# Nanobody substitutions against ribosomal protein uL30

The target is large ribosomal subunit protein uL30 from Clostridia: MAETKKPAAKKPAAKKPAVKKAASLTIKLTRSLSGRSEKQIATAQSLGLKKIGDVTVQPDNAQTNGKIAKISHMVLVTKA

The starting nanobody, numbered sequentially along the chain, is: QVQLQESGGGSVQAGGSLKLSCAASGRINFFLEMGWFRQAPGQDREFVATIILSYVAKYADSVKGRFTISRDNAKNTGYLQMNSLKPEDTAVYYCAAALRGAGPDEEGYDYWGQGTQVTVSS

In silico complex, binder last:
Amino acid sequence: MAETKKPAAKKPAAKKPAVKKAASLTIKLTRSLSGRSEKQIATAQSLGLKKIGDVTVQPDNAQTNGKIAKISHMVLVTKA
Amino acid sequence: QVQLQESGGGSVQAGGSLKLSCAASGRINFFLEMGWFRQAPGQDREFVATIILSYVAKYADSVKGRFTISRDNAKNTGYLQMNSLKPEDTAVYYCAAALRGAGPDEEGYDYWGQGTQVTVSS
Repeated sequence: MAETKKPAAKKPAAKKPAVKKAASLTIKLTRSLSGRSEKQIATAQSLGLKKIGDVTVQPDNAQTNGKIAKISHMVLVTKA
Repeated sequence: QVQLQESGGGSVQAGGSLKLSCAASGRINFFLEMGWFRQAPGQDREFVATIILSYVAKYADSVKGRFTISRDNAKNTGYLQMNSLKPEDTAVYYCAAALRGAGPDEEGYDYWGQGTQVTVSS
């Protein structure tokens, strides 16, 4: 289970346990990537989104928030 | 039907702080973006701050470094912490929310609150 730097350990707290699964977001691509900039296409693809209707579940963290913001007009986001 | 309800407005002296809250209720319980706008008497409504999800925030130049926008998605609540207030911050402050990205343009926001008065005395 946990290793630790430290006996108990397990990392029960800090790193990222089960209750400690980060909150997650469900992201659905609702607009086509055709004709979008290369940066927008790459951003969508890094989230696993290629075609309208594709859905991915991603952690709710700063990196994912930044990606969603770059393509915010093309996705529907809900809490996972 | 969705309702946004601001609270936390009031009067303070220059240099003081206030924290505004915006609670959302109704059938839609998650917004991609929440924002704050303000309108002083005789002026157009202006952008103050907006946040996408929890981490991507934008601010008007006039409030950068003094105001902080945040939100608690579990409670569908947005916040605006206003520090180092100046008399020119006096205005009615409006909360707004959008299902998709909207940015600093008020036309992009789908829902609006009724406004809360903030008055800063010198």

All structures and changes in binding described here are computed predictions, not measurements.

## S54L + R100I

In the binder's CDR2, S54 makes a backbone hydrogen bond to target N65. In CDR3, R100 hydrogen-bonds to target T30 and the backbone of V75, but lies near the like charge of target R31. With the parent sequence as the baseline, S54L + R100I keeps predicted affinity about level, and the parent stays.

L54 retains the backbone bond, while I100 trades the polar contacts for packing against target H73. Relief of charge repulsion may offset the lost hydrogen bonds.

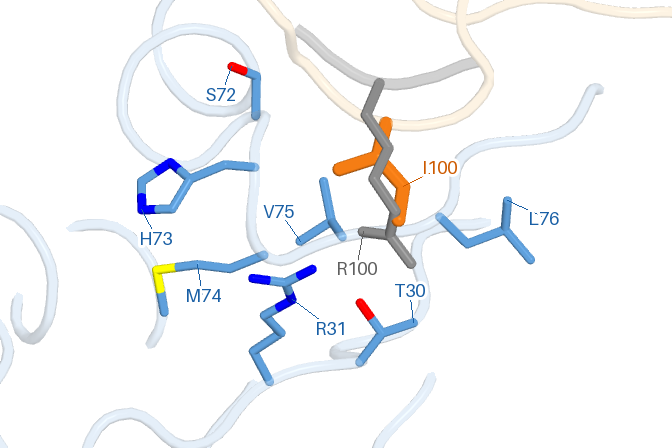
R100I near target T30, R31, H73 and V75, with the old side chain gray, the new one orange and target residues blue. The close-ups each come from a single predicted structure, whose polar contacts are dashed; a bond that most other predictions lack is treated as absent in the text.

## F30Y + Y55Q

F30 in CDR1 rests against the target strand at V77, T78 and K79. Y55 in CDR2 covers target N61, A62 and N65, with a backbone hydrogen bond to N65. Predicted binding of the F30Y + Y55Q mutant is diminished, and the candidate is dropped.

The model finds no reliable placement for it. Glutamine gives up a broad aromatic face, and tyrosine adds a hydroxyl beside a partly nonpolar patch; either could be responsible.

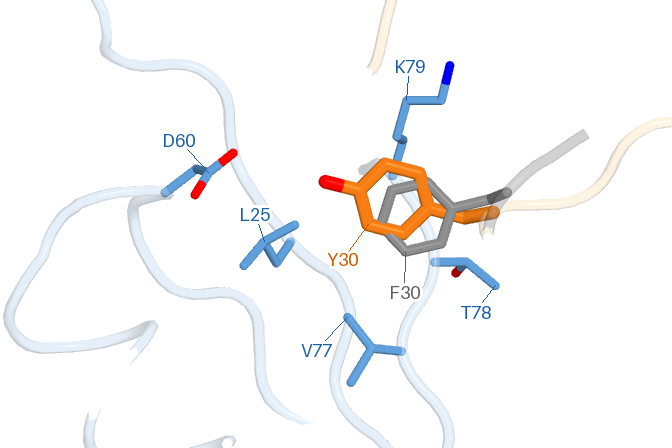
F30Y overlaid on the parent pose, near target V77, T78 and K79.

## K58R + A102G

Neither K58 in CDR2 nor A102 in CDR3 has a lasting contact with the target. Predicted binding with K58R + A102G roughly holds, so the parent is unchanged.

The new residues also stay clear of the target, consistent with modest changes outside the interface.

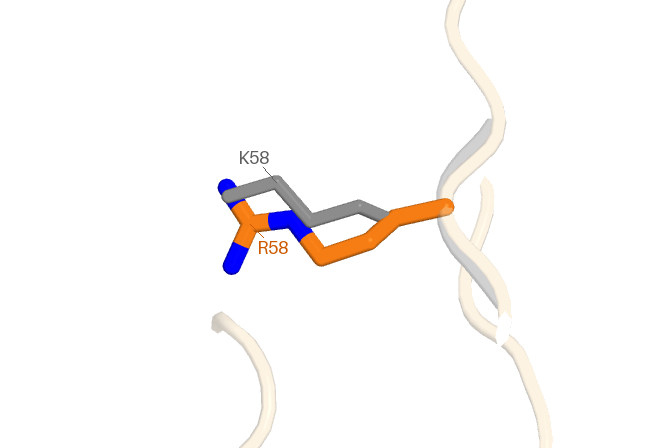
K58R, with no target residue near enough to draw.

## I52V + Y55E

I52 in CDR2 touches A69 on the target helix, while Y55 lies over that helix's beginning. For I52V + Y55E, predicted binding is lower, and the parent is kept.

The pose becomes uncertain. Valine shortens the reach toward target A69, and glutamate replaces a ring with a negative charge near target D60. Both losing candidates so far remove the ring at 55, though neither does so alone.

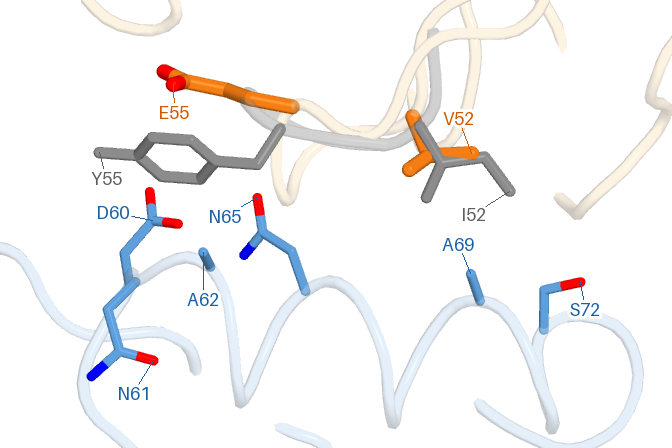
I52V + Y55E overlaid on the parent pose, near target D60, N61, N65 and A69.

## N29V + G101E

N29 in CDR1 makes no consistent target contact, and G101 in CDR3 only grazes target S72 and H73. Relative to the parent sequence, N29V + G101E lowers predicted affinity and is discarded.

No dependable complex emerges. Glycine permits close approach and unusual backbone angles, which glutamate may prevent, although valine could also disturb CDR1.

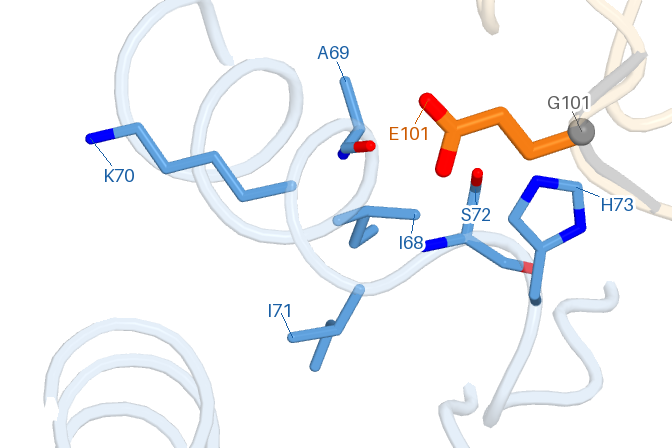
G101E overlaid on the parent pose, near target S72 and H73.

## Y55F + E106A

Y55 contacts target N61, A62 and N65, whereas E106 in CDR3 sits outside the interface. The Y55F + E106A mutant shows enhanced predicted binding and becomes the parent sequence.

F55 keeps the same neighbors and the backbone bond to target N65, and A106 makes no regular contact. The hydroxyl thus appears dispensable, and removing it may lower the cost of shedding water. The contacts do not reveal which substitution supplies the gain.

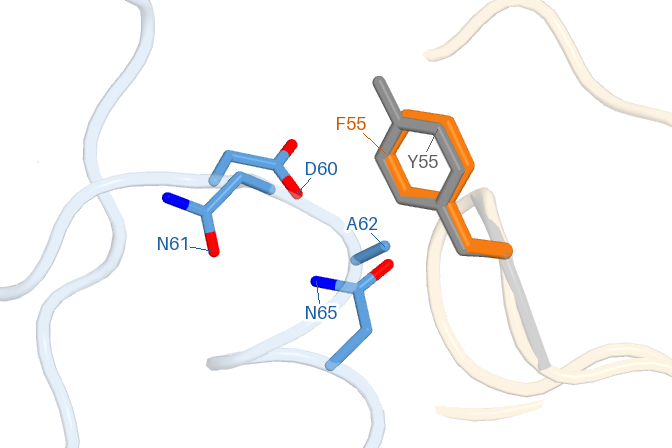
Y55F beside target D60, N61, A62 and N65.

## N29D + L53V

N29 has no persistent target partner. L53 in CDR2 nestles among target L25, N65 and I68, where strand meets helix. Predicted binding with N29D + L53V improves greatly, and both substitutions are carried forward.

V53 keeps all three partners, and D29 has no stable contact in this model. Nearby, binder S54 gains a hydrogen bond to target D60, and binder F55 now leans on D60 too. The shorter valine may let CDR2 settle closer, while aspartate may suit the lysine-rich target; their shares cannot be separated.

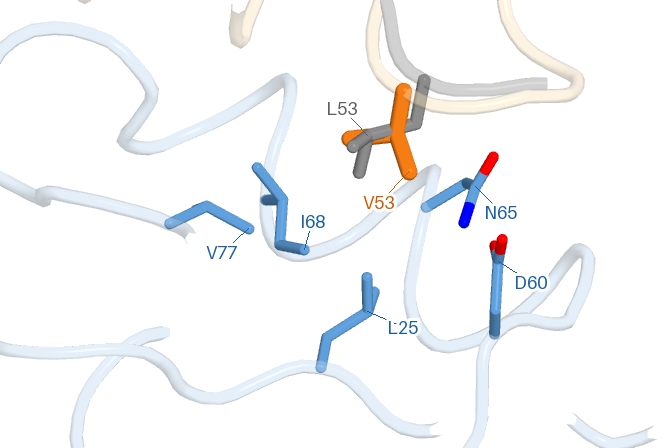
L53V among target L25, D60, N65, I68 and V77.

## L32I + G101Y

In the new parent, L32 in CDR1 contacts target I68, S72 and V77, and G101 forms a backbone-to-backbone hydrogen bond with target S72. For L32I + G101Y, predicted binding is much lower, so neither is retained.

I32 loses target S72, while Y101 keeps a backbone bond to it and reaches target A69. Elsewhere, binder F55 loses its packing with target N65, binder V56 its contact with A69, and binder R100 its bond to T30. The added ring may pry the surfaces apart, gaining one contact at the expense of several.

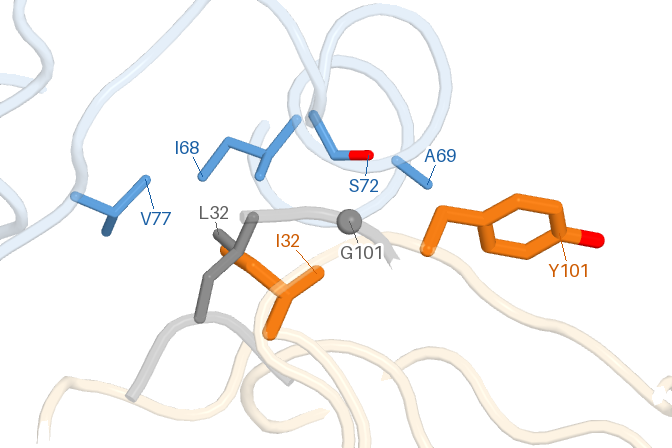
L32I + G101Y beside target I68, A69, S72 and V77.

## I52Y + L99F

I52 meets target A69, and L99 in CDR3 just brushes target V75. Against the parent baseline, I52Y + L99F sharply lowers predicted affinity and is set aside.

The binder cannot be placed with confidence. Both substitutions put rigid rings where aliphatic chains fit, so crowding against the target or between the binder's loops is plausible.

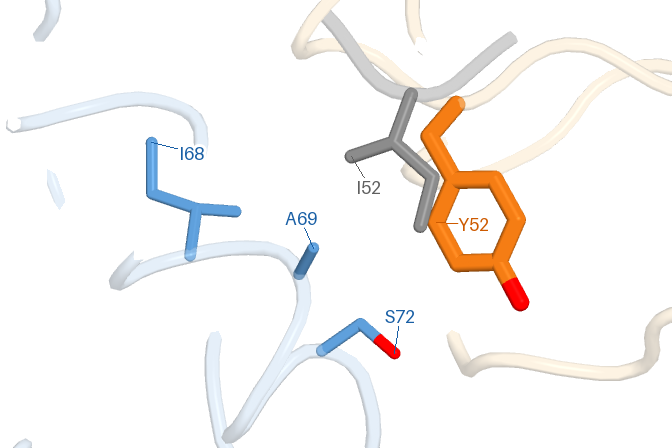
I52Y near target I68, A69 and S72.

## A57T + K58R

A57 and K58 lie in CDR2, just past the residues that engage the target. Predicted binding of the A57T + K58R mutant is enhanced, and it becomes the parent sequence.

Neither new residue contacts the target consistently, so the contacts leave the gain unexplained. K58R was earlier part of a neutral pair, which hints that threonine, whose branched side chain favors extended backbones, helps shape the loop. The different background makes this tentative.

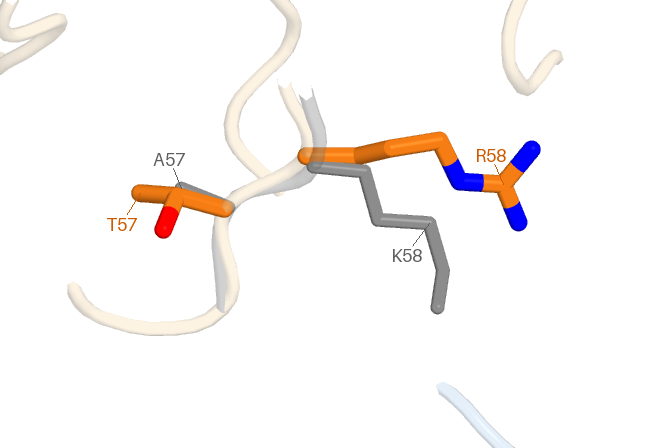
A57T + K58R, with no target residue within drawing range.

## F55Y + V56L

F55 now lies against target D60, N61 and N65, and V56 in CDR2 against target N65 and A69. Predicted binding with F55Y + V56L worsens markedly, and the parent stands.

Y55 retains the contacts of phenylalanine, but L56 loses target A69 and binder L32 loses target I68. Leucine may fit the helix less snugly than valine, and the restored hydroxyl may add a cost.

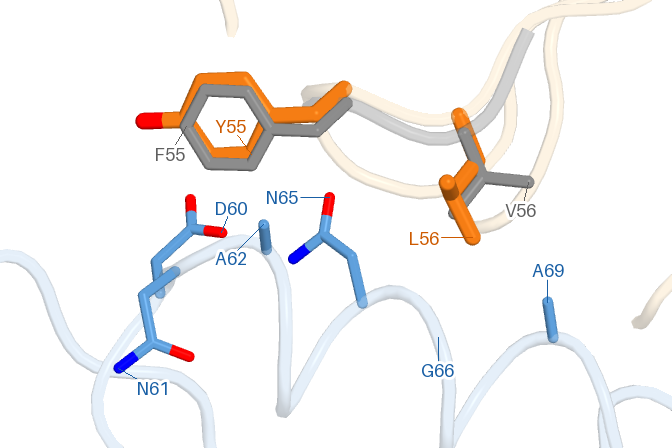
F55Y + V56L beside target D60, N61, N65 and A69.

## L32F + S54T

L32 spans target I68, S72 and V77. S54 hydrogen-bonds to target D60 and, through backbone, to N65. For L32F + S54T, predicted binding is far lower, and the candidate is not kept.

No trustworthy pose is found. Phenylalanine may overfill the space leucine occupies. Threonine keeps a hydroxyl, but its methyl group could misalign the bond to target D60.

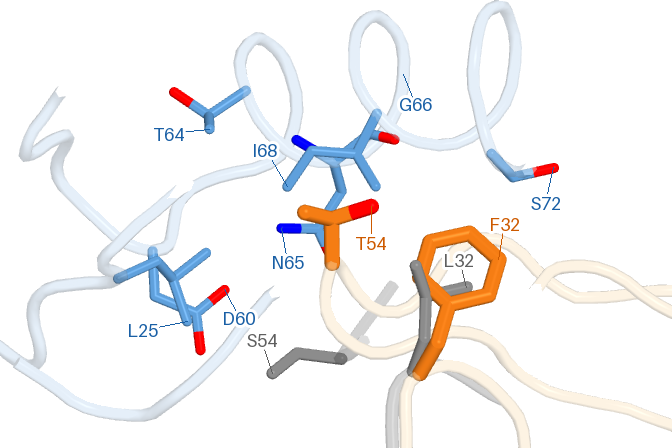
L32F + S54T overlaid on the parent pose, near target D60, N65, I68 and S72.

## S54A + V56N

S54 links to target D60 and N65, while V56 offers a nonpolar surface to target N65 and A69. Compared with the parent sequence, S54A + V56N greatly lowers predicted affinity and is dropped.

The binding geometry is unresolved. Alanine removes the hydroxyl, and asparagine brings a polar amide toward the methyl of target A69. S54L was tolerated in the first candidate, but that preceded the D60 bond, so serine may matter only in the later arrangement.

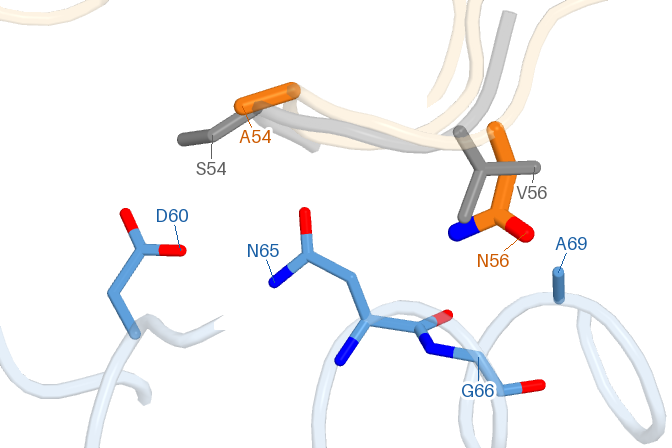
S54A + V56N near target D60, N65, G66 and A69.

## D29G + F55M

In the current parent, D29 lies against target K79 and makes a backbone hydrogen bond to it. F55 covers target D60, N61 and N65. The D29G + F55M mutant has strongly diminished predicted binding and is not adopted.

Its placement is unreliable. Glycine removes a negative charge near the lysine and may loosen CDR1, while methionine lacks the flat, rigid face of phenylalanine.

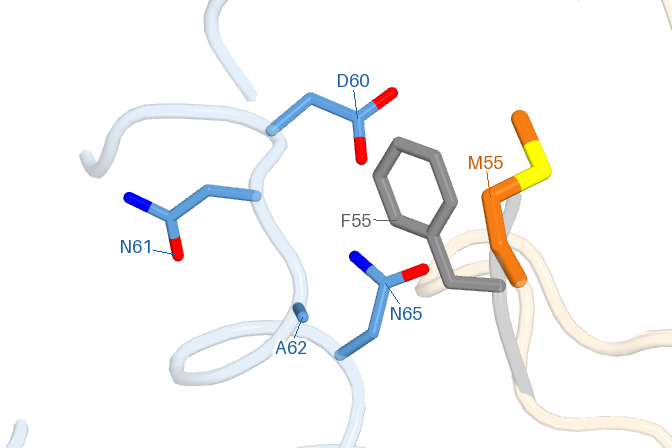
F55M overlaid on the parent pose, near target D60, N61, A62 and N65.

## F55L + G101R

F55 sits at the start of the target helix, and G101 pairs with the backbone of target S72. Predicted binding with F55L + G101R worsens considerably, leaving the parent in place.

The model settles on no clear pose. Leucine, like methionine, may be a poor stand-in for a ring. Arginine adds bulk and charge where glutamate and tyrosine also accompanied predicted losses.

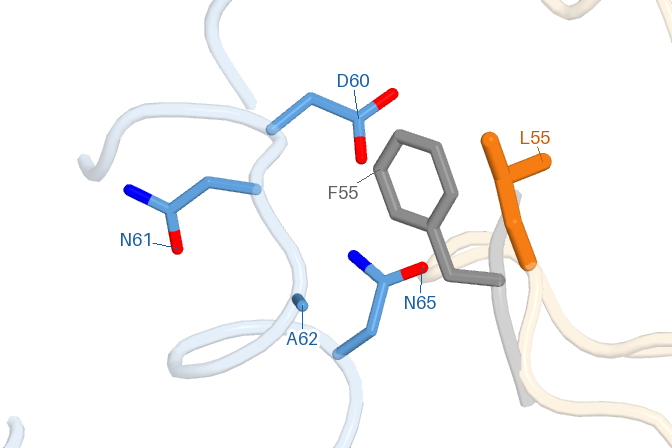
F55L overlaid on the parent pose, beside target D60, N61, A62 and N65.

## F30D + V56L

F30 now contacts target L25 as well as V77, T78 and K79, and V56 touches target N65 and A69. For F30D + V56L, predicted binding is much lower, and the parent is retained.

The complex is poorly defined. Aspartate would face the nonpolar target L25 and V77, a cost that nearby K79 may not repay. V56L also appears in an earlier losing pair and could share the blame.

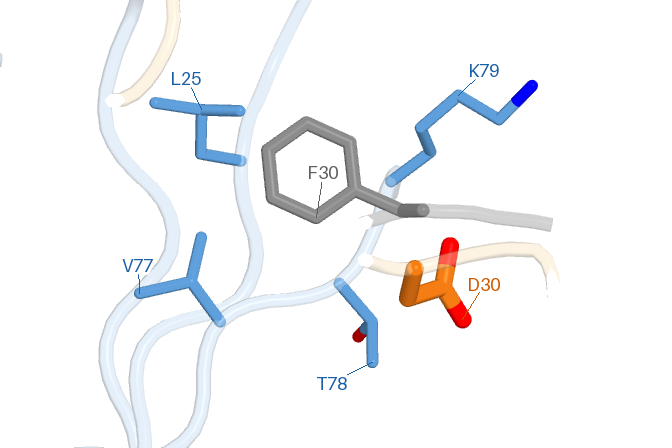
F30D overlaid on the parent pose, near target L25, V77, T78 and K79.

## F30N + G101Q

F30 lies across the target strands, while G101 holds the backbone of target S72. With the parent sequence as the baseline, F30N + G101Q lowers predicted affinity steeply and is discarded.

N30 touches only target T78, and Q101 has a hydrogen bond to target S72 in place of the backbone pairing. Binder D29 loses its packing with target K79, binder L32 loses I68, and binder R100 loses T30. A small amide apparently cannot replace the ring's nonpolar surface, and glutamine may displace CDR3.

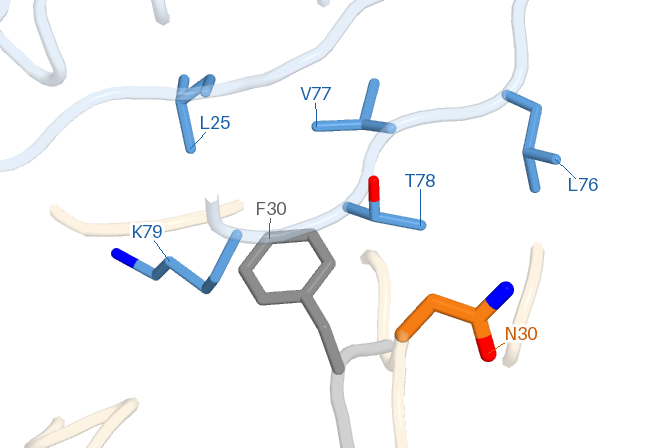
F30N beside target L25, V77, T78 and K79.

## I52F + F55Y

I52 contacts target A69, and F55 contacts target D60, N61 and N65. Predicted binding of the I52F + F55Y mutant is greatly diminished, so the parent remains.

No convincing pose results. Together with I52Y, this suggests little room for a ring at 52, although the hydroxyl at 55 may contribute.

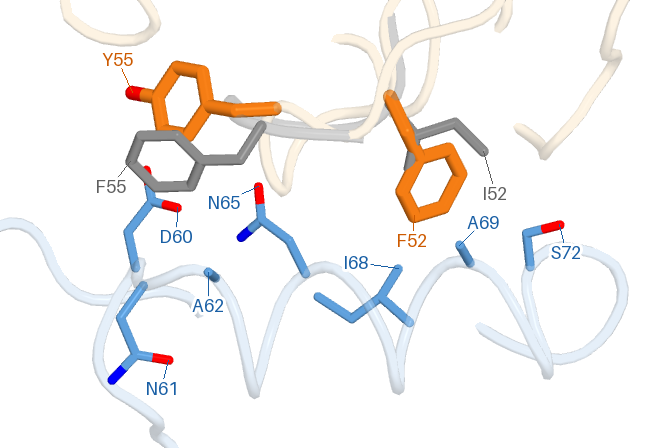
I52F + F55Y overlaid on the parent pose, near target D60, N61, N65 and A69.

## The resulting design and the target's preferences

The best design carries N29D + L53V + Y55F + A57T + K58R + E106A. It has a confidently modelled interface and far better predicted binding than the start.

Its sequence is: QVQLQESGGGSVQAGGSLKLSCAASGRIDFFLEMGWFRQAPGQDREFVATIIVSFVTRYADSVKGRFTISRDNAKNTGYLQMNSLKPEDTAVYYCAAALRGAGPDAEGYDYWGQGTQVTVSS

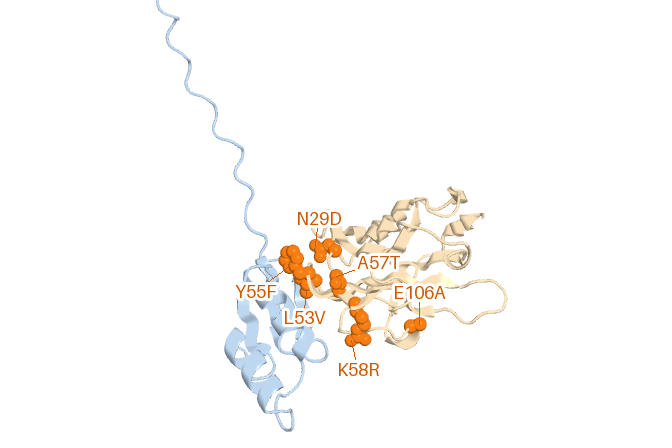
The whole final complex, with the target pale blue, the binder pale orange and side chains that differ from the start as orange spheres.

Because substitutions come in pairs, preferences at single positions are inferences. Along the target helix and the loop before it, the predictions favor a closely fitted CDR2: aliphatic I52 against target A69, compact V53 among target L25, N65 and I68, and V56 against target N65 and A69. Binder S54 offers a small hydrogen-bond donor to target D60, and F55 lays an unsubstituted ring over target D60, N61 and N65. Both also make backbone bonds to target N65.

On the target strands, the predictions favor nonpolar CDR1 side chains, with F30 over target L25 and V77 through K79, and L32 bridging target V77, I68 and S72. Binder D29 and framework N73 each add a backbone bond to target K79. In CDR3, glycine at 101 pairs with the backbone of target S72. Binder R100 bonds to target T30 and the H73 backbone, but sits near target R31 and may be replaceable. T57, R58 and A106 come with predicted gains despite lacking direct contacts.

The predictions disfavor rings at binder positions 32 and 52, polar groups at 30, nonaromatic residues at 55, longer or polar side chains at 56, loss of serine at 54 once it bonds to target D60, and bulky replacements for G101.